# Fitting a helical minibinder to a CRISPR-associated protein

The surface this binder covers runs from an aromatic patch on a target helix, past neighbouring tyrosines, to strands bearing polar and positively charged side chains. It belongs to a CRISPR-associated protein from Campylobacterota, and the sequence may represent just one domain.

Target: MKAFLLFSHKLSQEQQQDLKLHYSVSEFVSLPKELQILWSQVPSQLESLKDYLNPIKEFIENNAAKNDIALISGDFGATFHMVNFCQNLGLLCVYATTKRDSFESMNEKGELVKTSTFKHVRFREYEK

Starting binder, 69 residues: SDREEAEQEIEERMEEAKDYIIRNGGKLSGIQKDVVESAIDFLAYQYGFIPEYLEDMYDELMDFLRENA

Structure prediction before any mutation:
């Protein structure tokens, strides 16, 4: 299966292995450069994203097969549109979940400070 | 610095999440909750931290986003 990356950051080695192992991903498909710019730089002045996202929708429709994976994260409106679109094509839309570990320590001023670290847990399906 | 830029990006994303919740009348659908959660968690994972001064806001947002209907 292919994993289409609607995503502006790099996947860690751990995240790539998770998709390969648990989702049978054999190929990661990045957006072409022009489409990656569209995904990463959604203009805030647009009243609607429908036409703006059409080139990305066309790319997915022309290259994806049913049950392929779509990893989608970014601008809230754009992500919402593309999750709906990809789900209607029969793709499995996912996002990564993380575990936050927090601990308390004392700073030089004697104040209690809370520090967090983050670890990858799994990929989860967007609700339908 | 790179750390200051990361902190600013994290804070901006969390402020955007608060505004998004408000614009939707304080209630998000399941997909909308997932959309917001994914964007914040990917960012926190990429940088490996969230700033201490944002810890309470992070907890409040994640409690809201993970609350079942």
């Amino acid at each position: 299966m292919k994993a289409f990356l609607l995503f502006s950051h790099k996947l860690s080695q751990e995240q790539q292995q998770d998709l390969k192992l648990h989702y049978s991903v054999s190929e990661f498909v990045s957006l072409p450069k022009e489409l990656q710019i569209l995904w990463s730089q959604v203009p805030s002045q647009l009243e609607s994203l429908k036409d703006y996202l059409n080139p990305i929708k066309e790319f997915i429709e022309n290259n994806a097969a049913k049950n392929d994976i779509a990893l989608i994260s970014g601008d809230f409106g754009a992500t919402f549109h593309m999750v709906n679109f990809c789900q209607n094509l029969g793709l499995l839309c996912v996002y990564a979940t993380t575990k936050r570990d927090s601990f308390e320590s004392m700073n030089e001023k004697g104040e209690l400070v809370k520090t967090s670290t983050f670890k990858h847990v799994r990929f989860r399906e967007y609700e339908k | 610095s790179d750390r200051e830029e990361a902190e600013q990006e994290i804070e901006e994303r969390m402020e955007e999440a608060k505004d998004y919740i408000i614009r939707n009348g304080g209630k998000l659908s399941g997909i909308q909750k997932d959309v917001v959660e994914s964007a914040i968690d990917f960012l926190a994972y990429q940088y490996g931290f969230i700033p201490e001064y944002l810890e309470d806001m992070y907890d409040e947002l994640m409690d809201f986003l993970r609350e079942n209907a």

The binder has three helices. Helix 1 leans against target Phe76, helix 2 supplies most of the interface, and helix 3 meets target Arg100 and Lys114.

All structures here are computed rather than measured, as is every verdict on whether binding rises, falls or holds. Each mutant is made from, and compared with, the parent, meaning the best design so far. Target residues are marked as such; all others are the binder's.

## Helix 2 and the aromatic surface beneath it

Mutant 1 carries p.Ala17Gly in helix 1 and p.Val36Ala in helix 2, trimming residues that rest on target Phe76. Is this likely to make the binder stickier?

Prediction: No, likely about unchanged, so the parent stays. Gly17 only grazes the ring, while Ala36 still sits against it. This patch seems to tolerate smaller side chains.

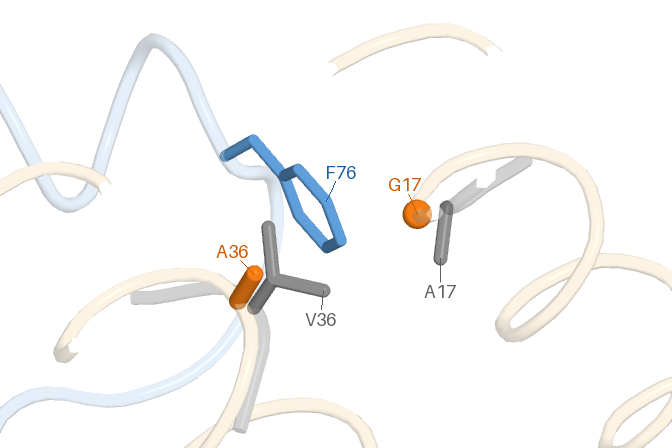
Substitutions p.Val36Ala and p.Ala17Gly beside target Phe76, with old side chains gray, new ones orange and target residues blue. Here and below, any dashes link polar atoms that lie close in one sampled model; the text goes by what most predictions agree on, which may be fewer bonds.

Mutant 2 alters Phe42, which lies against target Phe7, Leu71, Ser73 and Ala96. What happens to binding with p.Phe42Glu?

Prediction: Binding probably improves, and this becomes the parent. Glu42 touches target Phe7 and His9 and gives up the ring's other contacts. A slimmer, flexible side chain may suit this partly polar site better.

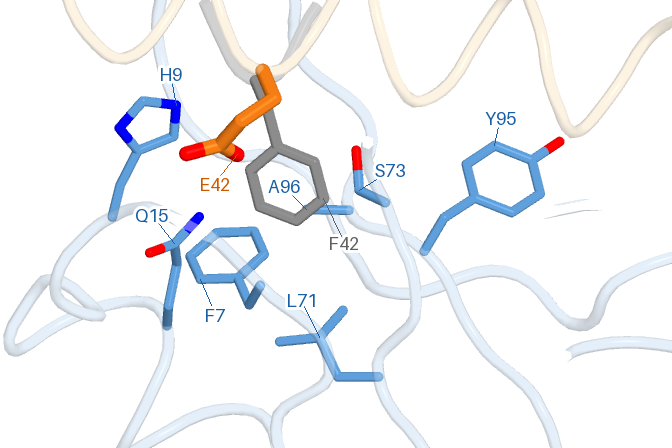
Substitution p.Phe42Glu among target Phe7, His9, Leu71, Ser73 and Ala96.

Mutant 3 changes Asp34, which touches target Tyr95 and Tyr126 and hydrogen-bonds to target Tyr95 and the backbone of target Glu127. Is p.Asp34Leu bad news for binding?

Prediction: Yes, probably bad news, and the parent stays. Leu34 still meets the tyrosines, but its side chain cannot form hydrogen bonds. That loss apparently outweighs any relief from removing a negative charge near target Glu127.

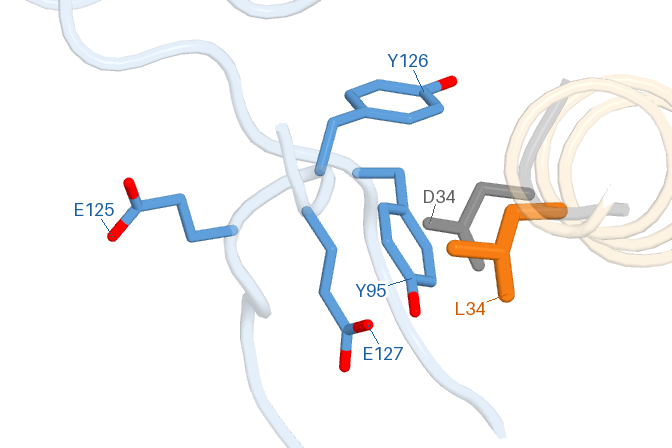
Substitution p.Asp34Leu near target Tyr95, Tyr126 and Glu127.

Mutant 4 combines p.Ala39Ile, p.Glu42Asp, p.Ala44Gln and p.Phe49Leu. Ala39 touches target Phe76, Glu42 target Phe7 and His9, and Ala44 target Phe118; the loop's Phe49 brushes target Ser116 and Phe118. Is a stickier binder likely?

Prediction: No, likely far less sticky, and the set is dropped. The binder cannot be reliably placed on the target. Larger residues at the alanine sites might crowd the interface, but no single substitution can be blamed.

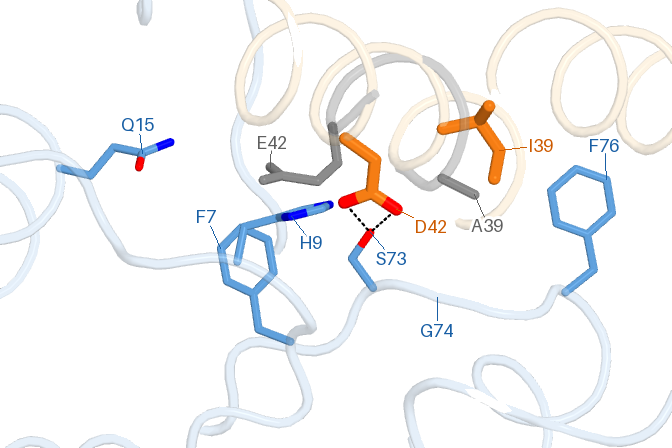
Substitutions p.Glu42Asp and p.Ala39Ile with target Phe7, His9 and Phe76.

Mutant 5 involves Asp34, hydrogen-bonded to target Tyr95 and Glu127, and the loop's Ile50, which rests on target Phe118. What happens to binding with p.Asp34Glu and p.Ile50Leu?

Prediction: Binding probably improves, and both substitutions are carried forward. Glu34 keeps the hydrogen bonds and also lies against target Glu127, while the Leu50 backbone hydrogen-bonds to that of target Ser116. Longer reach, backbone pairing or both could explain the gain.

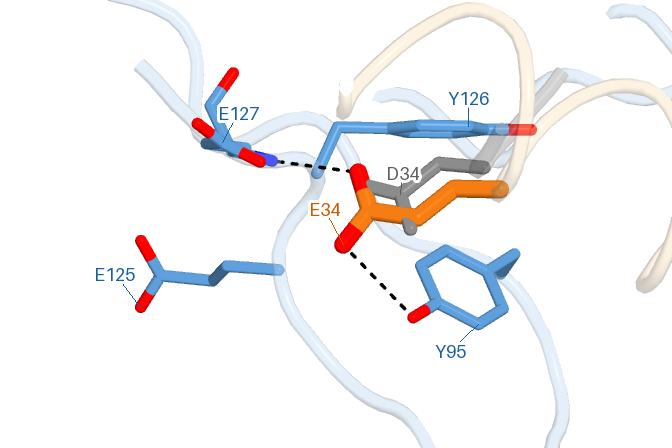
Substitution p.Asp34Glu near target Tyr95, Tyr126 and Glu127.

## Along helix 2 and into helix 3

Mutant 6 shortens Gln46, which touches target His9 and hydrogen-bonds to target Gln15 and the backbone of target Lys10. Is p.Gln46Ala bad news for binding?

Prediction: Yes, weaker binding is expected, so Gln46 stays. Ala46 still reaches target His9 but loses the hydrogen bonds. The glutamine amide probably helps fasten this end of helix 2.

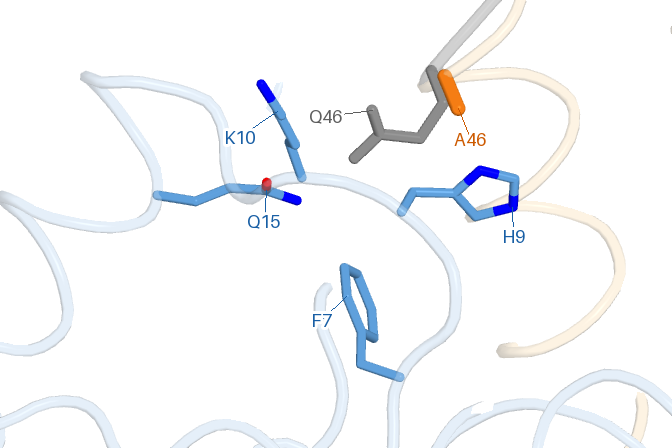
Substitution p.Gln46Ala beside target His9, Lys10 and Gln15.

Mutant 7 changes Ile40, a helix 2 residue with no lasting target contact. Is p.Ile40Val likely to make the binder stickier?

Prediction: No, likely less sticky, and the parent stays. Val40 also remains clear of the target, although Glu34 fits less closely against target Glu127. The contacts offer no direct explanation; isoleucine may support the binder's own fold.

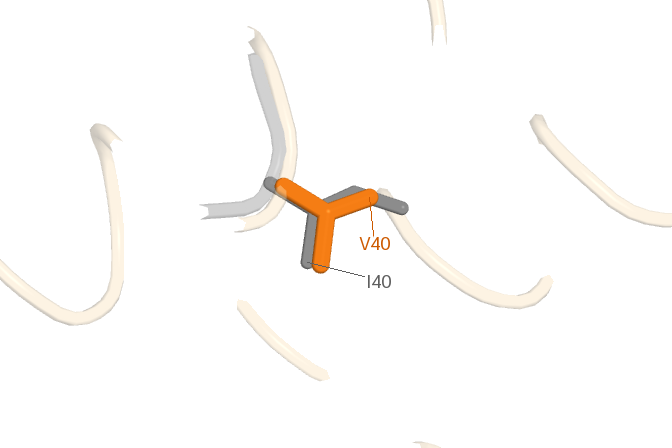
Substitution p.Ile40Val, with no target residue near enough to draw.

Mutant 8 shortens Glu34, which lies against target Tyr95, Tyr126 and Glu127, hydrogen-bonding to the first and to the backbone of the last. What happens to binding with p.Glu34Asp?

Prediction: Binding probably deteriorates sharply, so Glu34 stays. Asp34 retains the hydrogen bonds but loses the snug fit against target Glu127. Because Leu50 remains, this reversal isolates position 34 and suggests that glutamate's extra methylene matters to the gain in mutant 5.

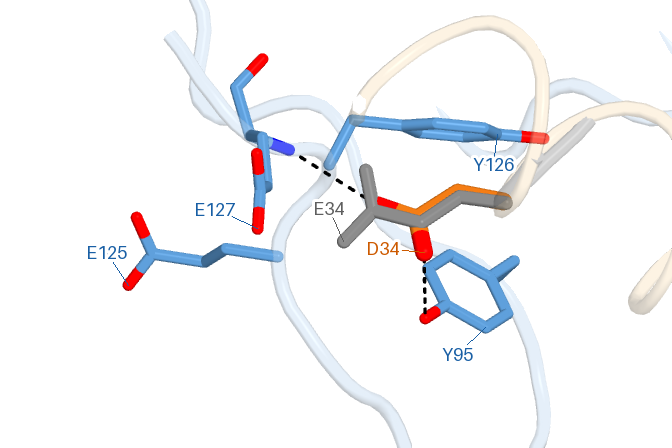
Substitution p.Glu34Asp near target Tyr95, Tyr126 and Glu127.

Mutant 9 carries p.Ile31Glu, p.Tyr47Gln, p.Glu52Ala and p.Glu55Met. Ile31 contacts target Phe80, Val83 and Glu127, and Tyr47 grazes target His9. In helix 3, Glu52 touches target Val113, while Glu55 forms a salt bridge with target Arg100 and hydrogen-bonds to target Ser116. Is this set bad news?

Prediction: Yes, probably very bad news, and it is dropped. Glu31 keeps only target Phe80, Gln47 has no stable partner, and Ala52 merely brushes target Lys114. Met55 meets target Arg100, Ser116 and Phe118 without polar bonds. Charge on a hydrophobic patch and the lost bonds may both contribute.

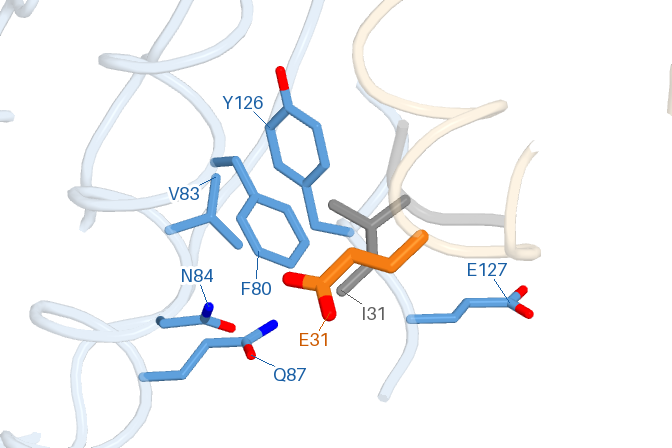
Substitution p.Ile31Glu beside target Phe80, Val83 and Glu127.

Mutant 10 combines p.Arg13Leu, p.Ser38Arg, p.Tyr45Ser and p.Gln46Tyr. Arg13 touches target Phe76, and Ser38 target Tyr95. Tyr45 hydrogen-bonds to target Ser12 amid target Gln15, Thr98, Phe118, Lys119 and His120, while Gln46 bonds to target Lys10 and Gln15. What happens to binding?

Prediction: It probably deteriorates greatly, and the parent stays. No trustworthy bound arrangement emerges. Removing the well-surrounded tyrosine, losing the amide and crowding position 38 are all plausible causes that this mutant cannot separate.

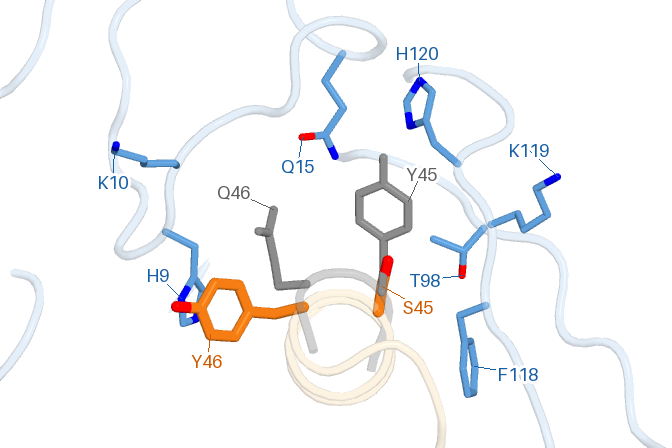
Substitutions p.Tyr45Ser and p.Gln46Tyr among target His9, Lys10, Gln15, Thr98 and Phe118.

Mutant 11 carries p.Ile31Val, p.Ala39Gly, p.Asp41Asn and p.Glu42Leu. Ile31 meets target Phe80, Val83 and Glu127, Ala39 target Phe76, and Asp41 target Phe118. Glu42 touches target Phe7 and hydrogen-bonds to target Gln15. Is the binder likely to be stickier?

Prediction: Yes, likely stickier, and this becomes the parent. Val31 lets go of target Val83, and Gly39 only skims target Ser73 and Phe76. Asn41 and Leu42 keep their aromatic partners, while Leu43 gains target His9. Less bulk or less negative charge may help helix 2 settle, but the credit belongs to the whole set.

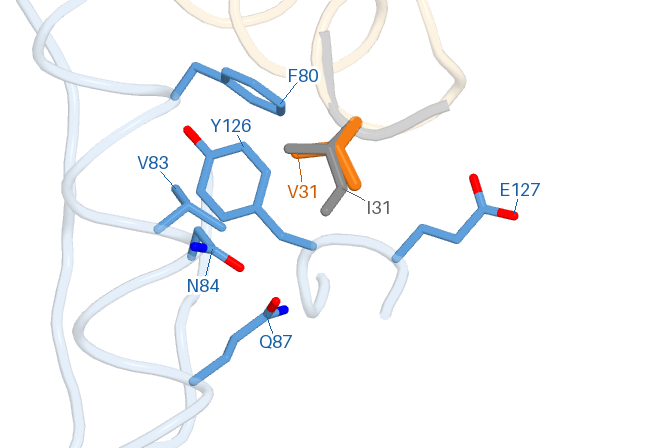
Substitution p.Ile31Val beside target Phe80, Val83 and Glu127.

Mutant 12 changes Gly30, which sits early in helix 2 and hardly reaches target Glu127. Is p.Gly30Arg bad news for binding?

Prediction: No, probably neither good nor bad, so the parent stays. Arg30 lies against target Glu127 without a salt bridge, and Glu34 loses its hydrogen bond to target Tyr95. Gain and loss may cancel.

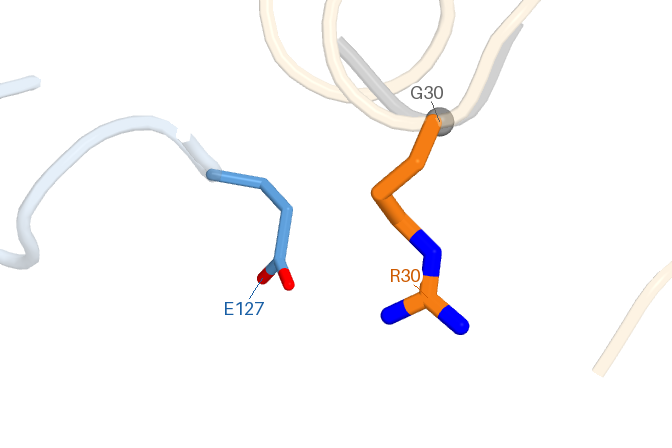
Substitution p.Gly30Arg next to target Glu127.

Mutant 13 pairs p.Leu42Glu with p.Met57Arg. Leu42 rests on target Phe7, while Met57 in helix 3 has no persistent target contact. Is the pair likely to add stickiness?

Prediction: No, binding is likely about unchanged, and neither is kept. Glu42 touches target Phe7 and regains the hydrogen bond to target Gln15; Arg57 stays unengaged. This suggests that leucine alone does not explain mutant 11.

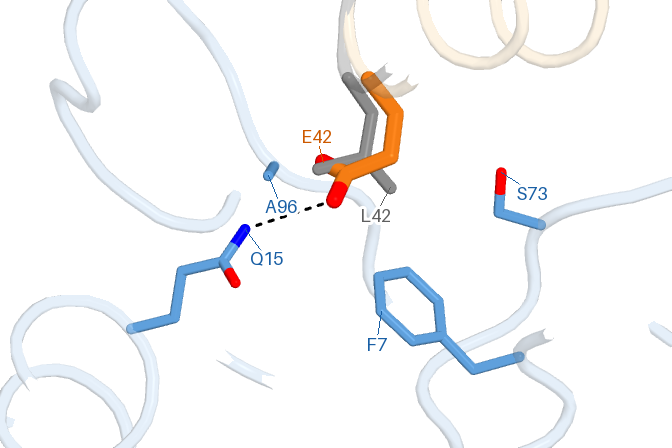
Substitution p.Leu42Glu near target Phe7 and Gln15.

## The helix 3 flank and the neighbouring patches

Mutant 14 neutralizes Glu55, which forms a salt bridge with target Arg100, touches target Lys114 and hydrogen-bonds to target Ser116. What happens to binding with p.Glu55Gln?

Prediction: Binding probably stays level, and the parent is retained. Gln55 hydrogen-bonds to target Arg100 and Ser116 and touches target Thr115. Neutral hydrogen bonds can apparently stand in for the charge pair.

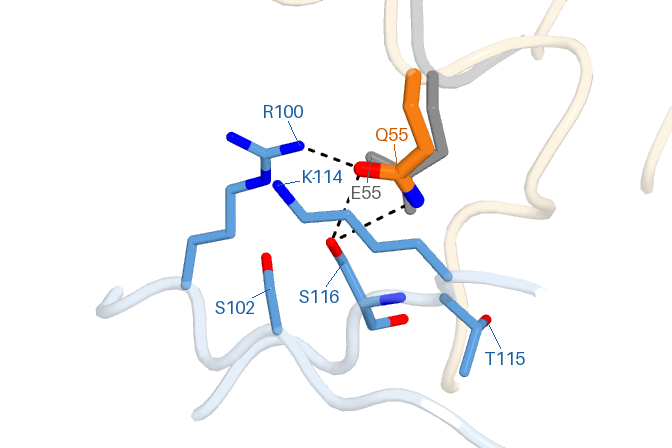
Substitution p.Glu55Gln among target Arg100, Lys114, Thr115 and Ser116.

Mutant 15 enlarges Val31, which contacts target Phe80 and Glu127, and the loop's Gly48, which grazes target Thr117. Are p.Val31Tyr and p.Gly48Asn bad news for binding?

Prediction: Yes, a large loss is expected, and both are dropped. Tyr31 leaves target Phe80 for target Tyr126 and bonds to the backbone of target Glu127, contacts that Glu34 loses. Asn48 finds no steady partner. The ring may displace Glu34, though losing glycine could also strain the loop.

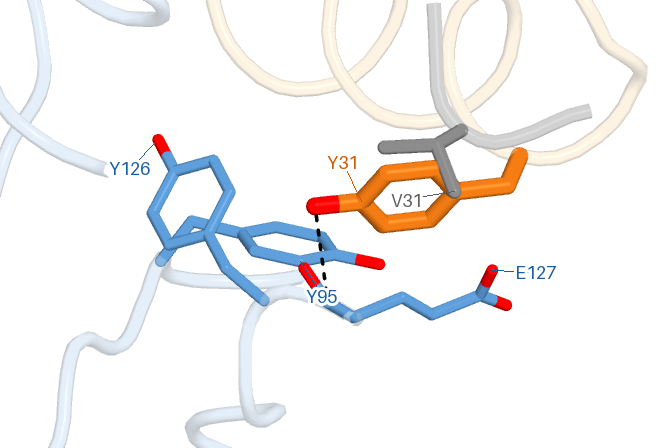
Substitution p.Val31Tyr near target Tyr95, Tyr126 and Glu127, with the old binder overlaid on the new pose.

Mutant 16 combines p.Arg13Val, p.Glu34Arg, p.Leu50Met and p.Tyr58Trp. Arg13 touches target Phe76, and Glu34 hydrogen-bonds to target Tyr95 and Glu127. Leu50 meets target Ser116 and Phe118, and Tyr58 target Arg100 and Phe118. Is a stickier binder likely?

Prediction: No, likely far less sticky, so the parent stays. Val13, Met50 and Trp58 preserve their predecessors' contacts, whereas Arg34 lies against the tyrosines without hydrogen bonds. Position 34 is the leading suspect, though it is not isolated here.

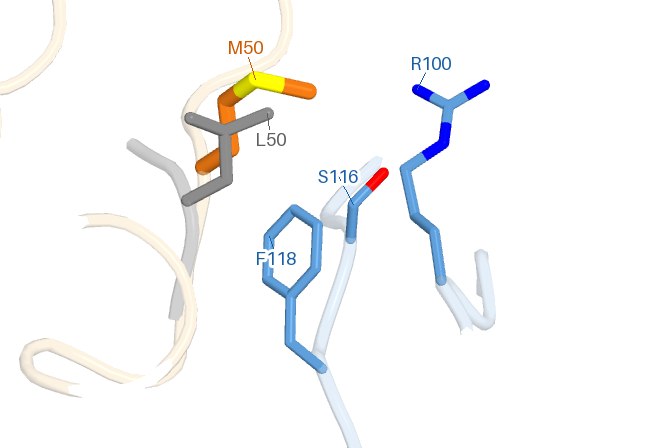
Substitution p.Leu50Met beside target Arg100, Ser116 and Phe118.

Mutant 17 changes Arg13, resting on target Phe76, and Glu55, engaged with target Arg100, Lys114 and Ser116. What happens to binding with p.Arg13Ile and p.Glu55Tyr?

Prediction: Binding probably stays level, and neither is adopted. Ile13 still touches target Phe76. Tyr55 lacks the salt bridge but hydrogen-bonds to target Ser116 and the backbone of target Thr115, which may compensate.

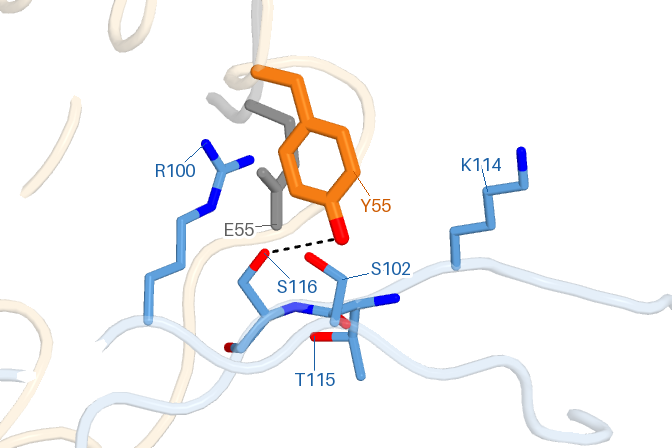
Substitution p.Glu55Tyr among target Arg100, Lys114, Thr115 and Ser116.

Mutant 18 carries p.Arg13His, p.Glu34Asp, p.Glu55Lys and p.Asp59Asn. Arg13 touches target Phe76, and Glu34 target Tyr95, Tyr126 and Glu127. Glu55 and Asp59 form salt bridges with target Arg100, and Asp59 also with target Lys114. Is this bad news for binding?

Prediction: Yes, probably very bad news, and the parent stays. His13 scarcely reaches target Phe76, and Asp34 again fits less closely against target Glu127. Lys55 puts positive charge near target Lys114, while Asn59 only hydrogen-bonds to target Arg100. Mutant 8 suggests that Asp34 could suffice for the loss, and poorer charge matching may add to it.

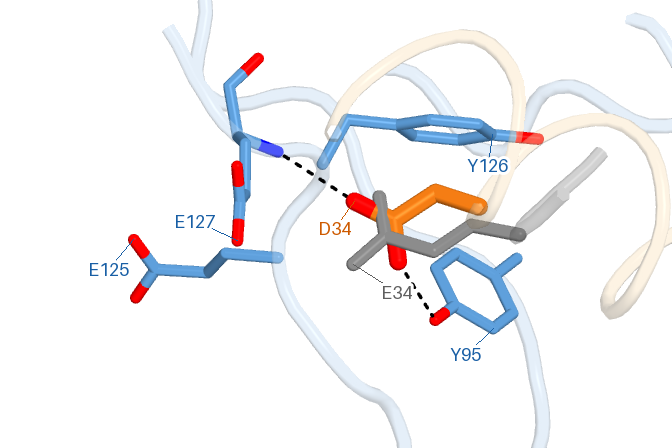
Substitution p.Glu34Asp with target Tyr95, Tyr126 and Glu127.

Mutant 19 places an amide where Leu42 rests on target Phe7. Is p.Leu42Gln likely to make the binder stickier?

Prediction: No, likely about unchanged, so Leu42 stays. Gln42 keeps that contact and hydrogen-bonds to target Gln15. The new bond may only repay the cost of taking a polar group out of water.

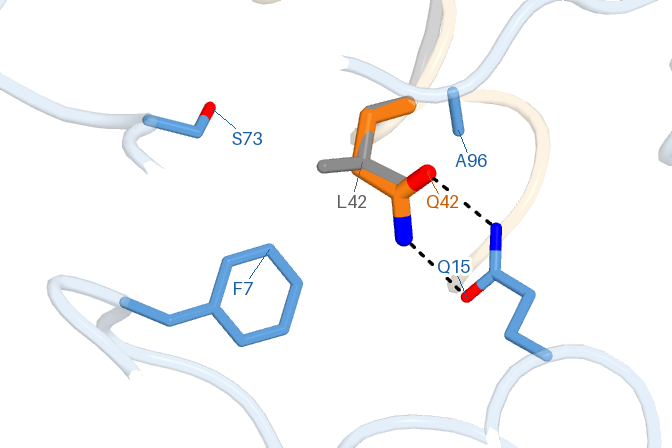
Substitution p.Leu42Gln near target Phe7 and Gln15.

## The whole interface

The best design overall is mutant 11, predicted to bind far better than the starting binder. It differs from the start by p.Ile31Val, p.Asp34Glu, p.Ala39Gly, p.Asp41Asn, p.Phe42Leu and p.Ile50Leu.

Final binder: SDREEAEQEIEERMEEAKDYIIRNGGKLSGVQKEVVESGINLLAYQYGFLPEYLEDMYDELMDFLRENA

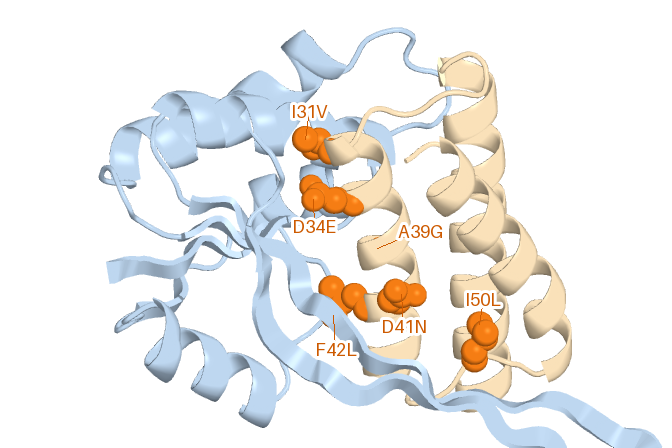
The final complex, with the target pale blue, the binder pale orange and side chains that differ from the start as orange spheres.

The predictions favor a central helix held by polar contacts near both ends. Position 34 needs glutamate, which hydrogen-bonds to target Tyr95 and the backbone of target Glu127 and seems to have the length for a close fit. Position 46 favors glutamine over alanine, probably for its hydrogen bonding around target Lys10. Between them, position 42 accepts leucine, glutamate or glutamine against target Phe7, with phenylalanine less favored, and Ile40 is worth keeping despite lacking a target partner.

The modelled interface also rests on Val31 against target Phe80, helices 1 and 2 around target Phe76, Tyr45 between target Ser12 and Phe118, and backbone pairing of Leu50 with target Ser116, although none is tested alone. In helix 3, position 55 tolerates side chains that keep hydrogen bonding to target Ser116, while Asp59 complements target Arg100 and Lys114.

The predictions argue most clearly against shortening Glu34, making that position hydrophobic or removing the Gln46 amide. More tentatively, since the evidence comes from combined substitutions, they disfavor charge or a large ring at position 31, bulk at 38, 39 and 44, a small residue at 45, and positive charge facing target Lys114.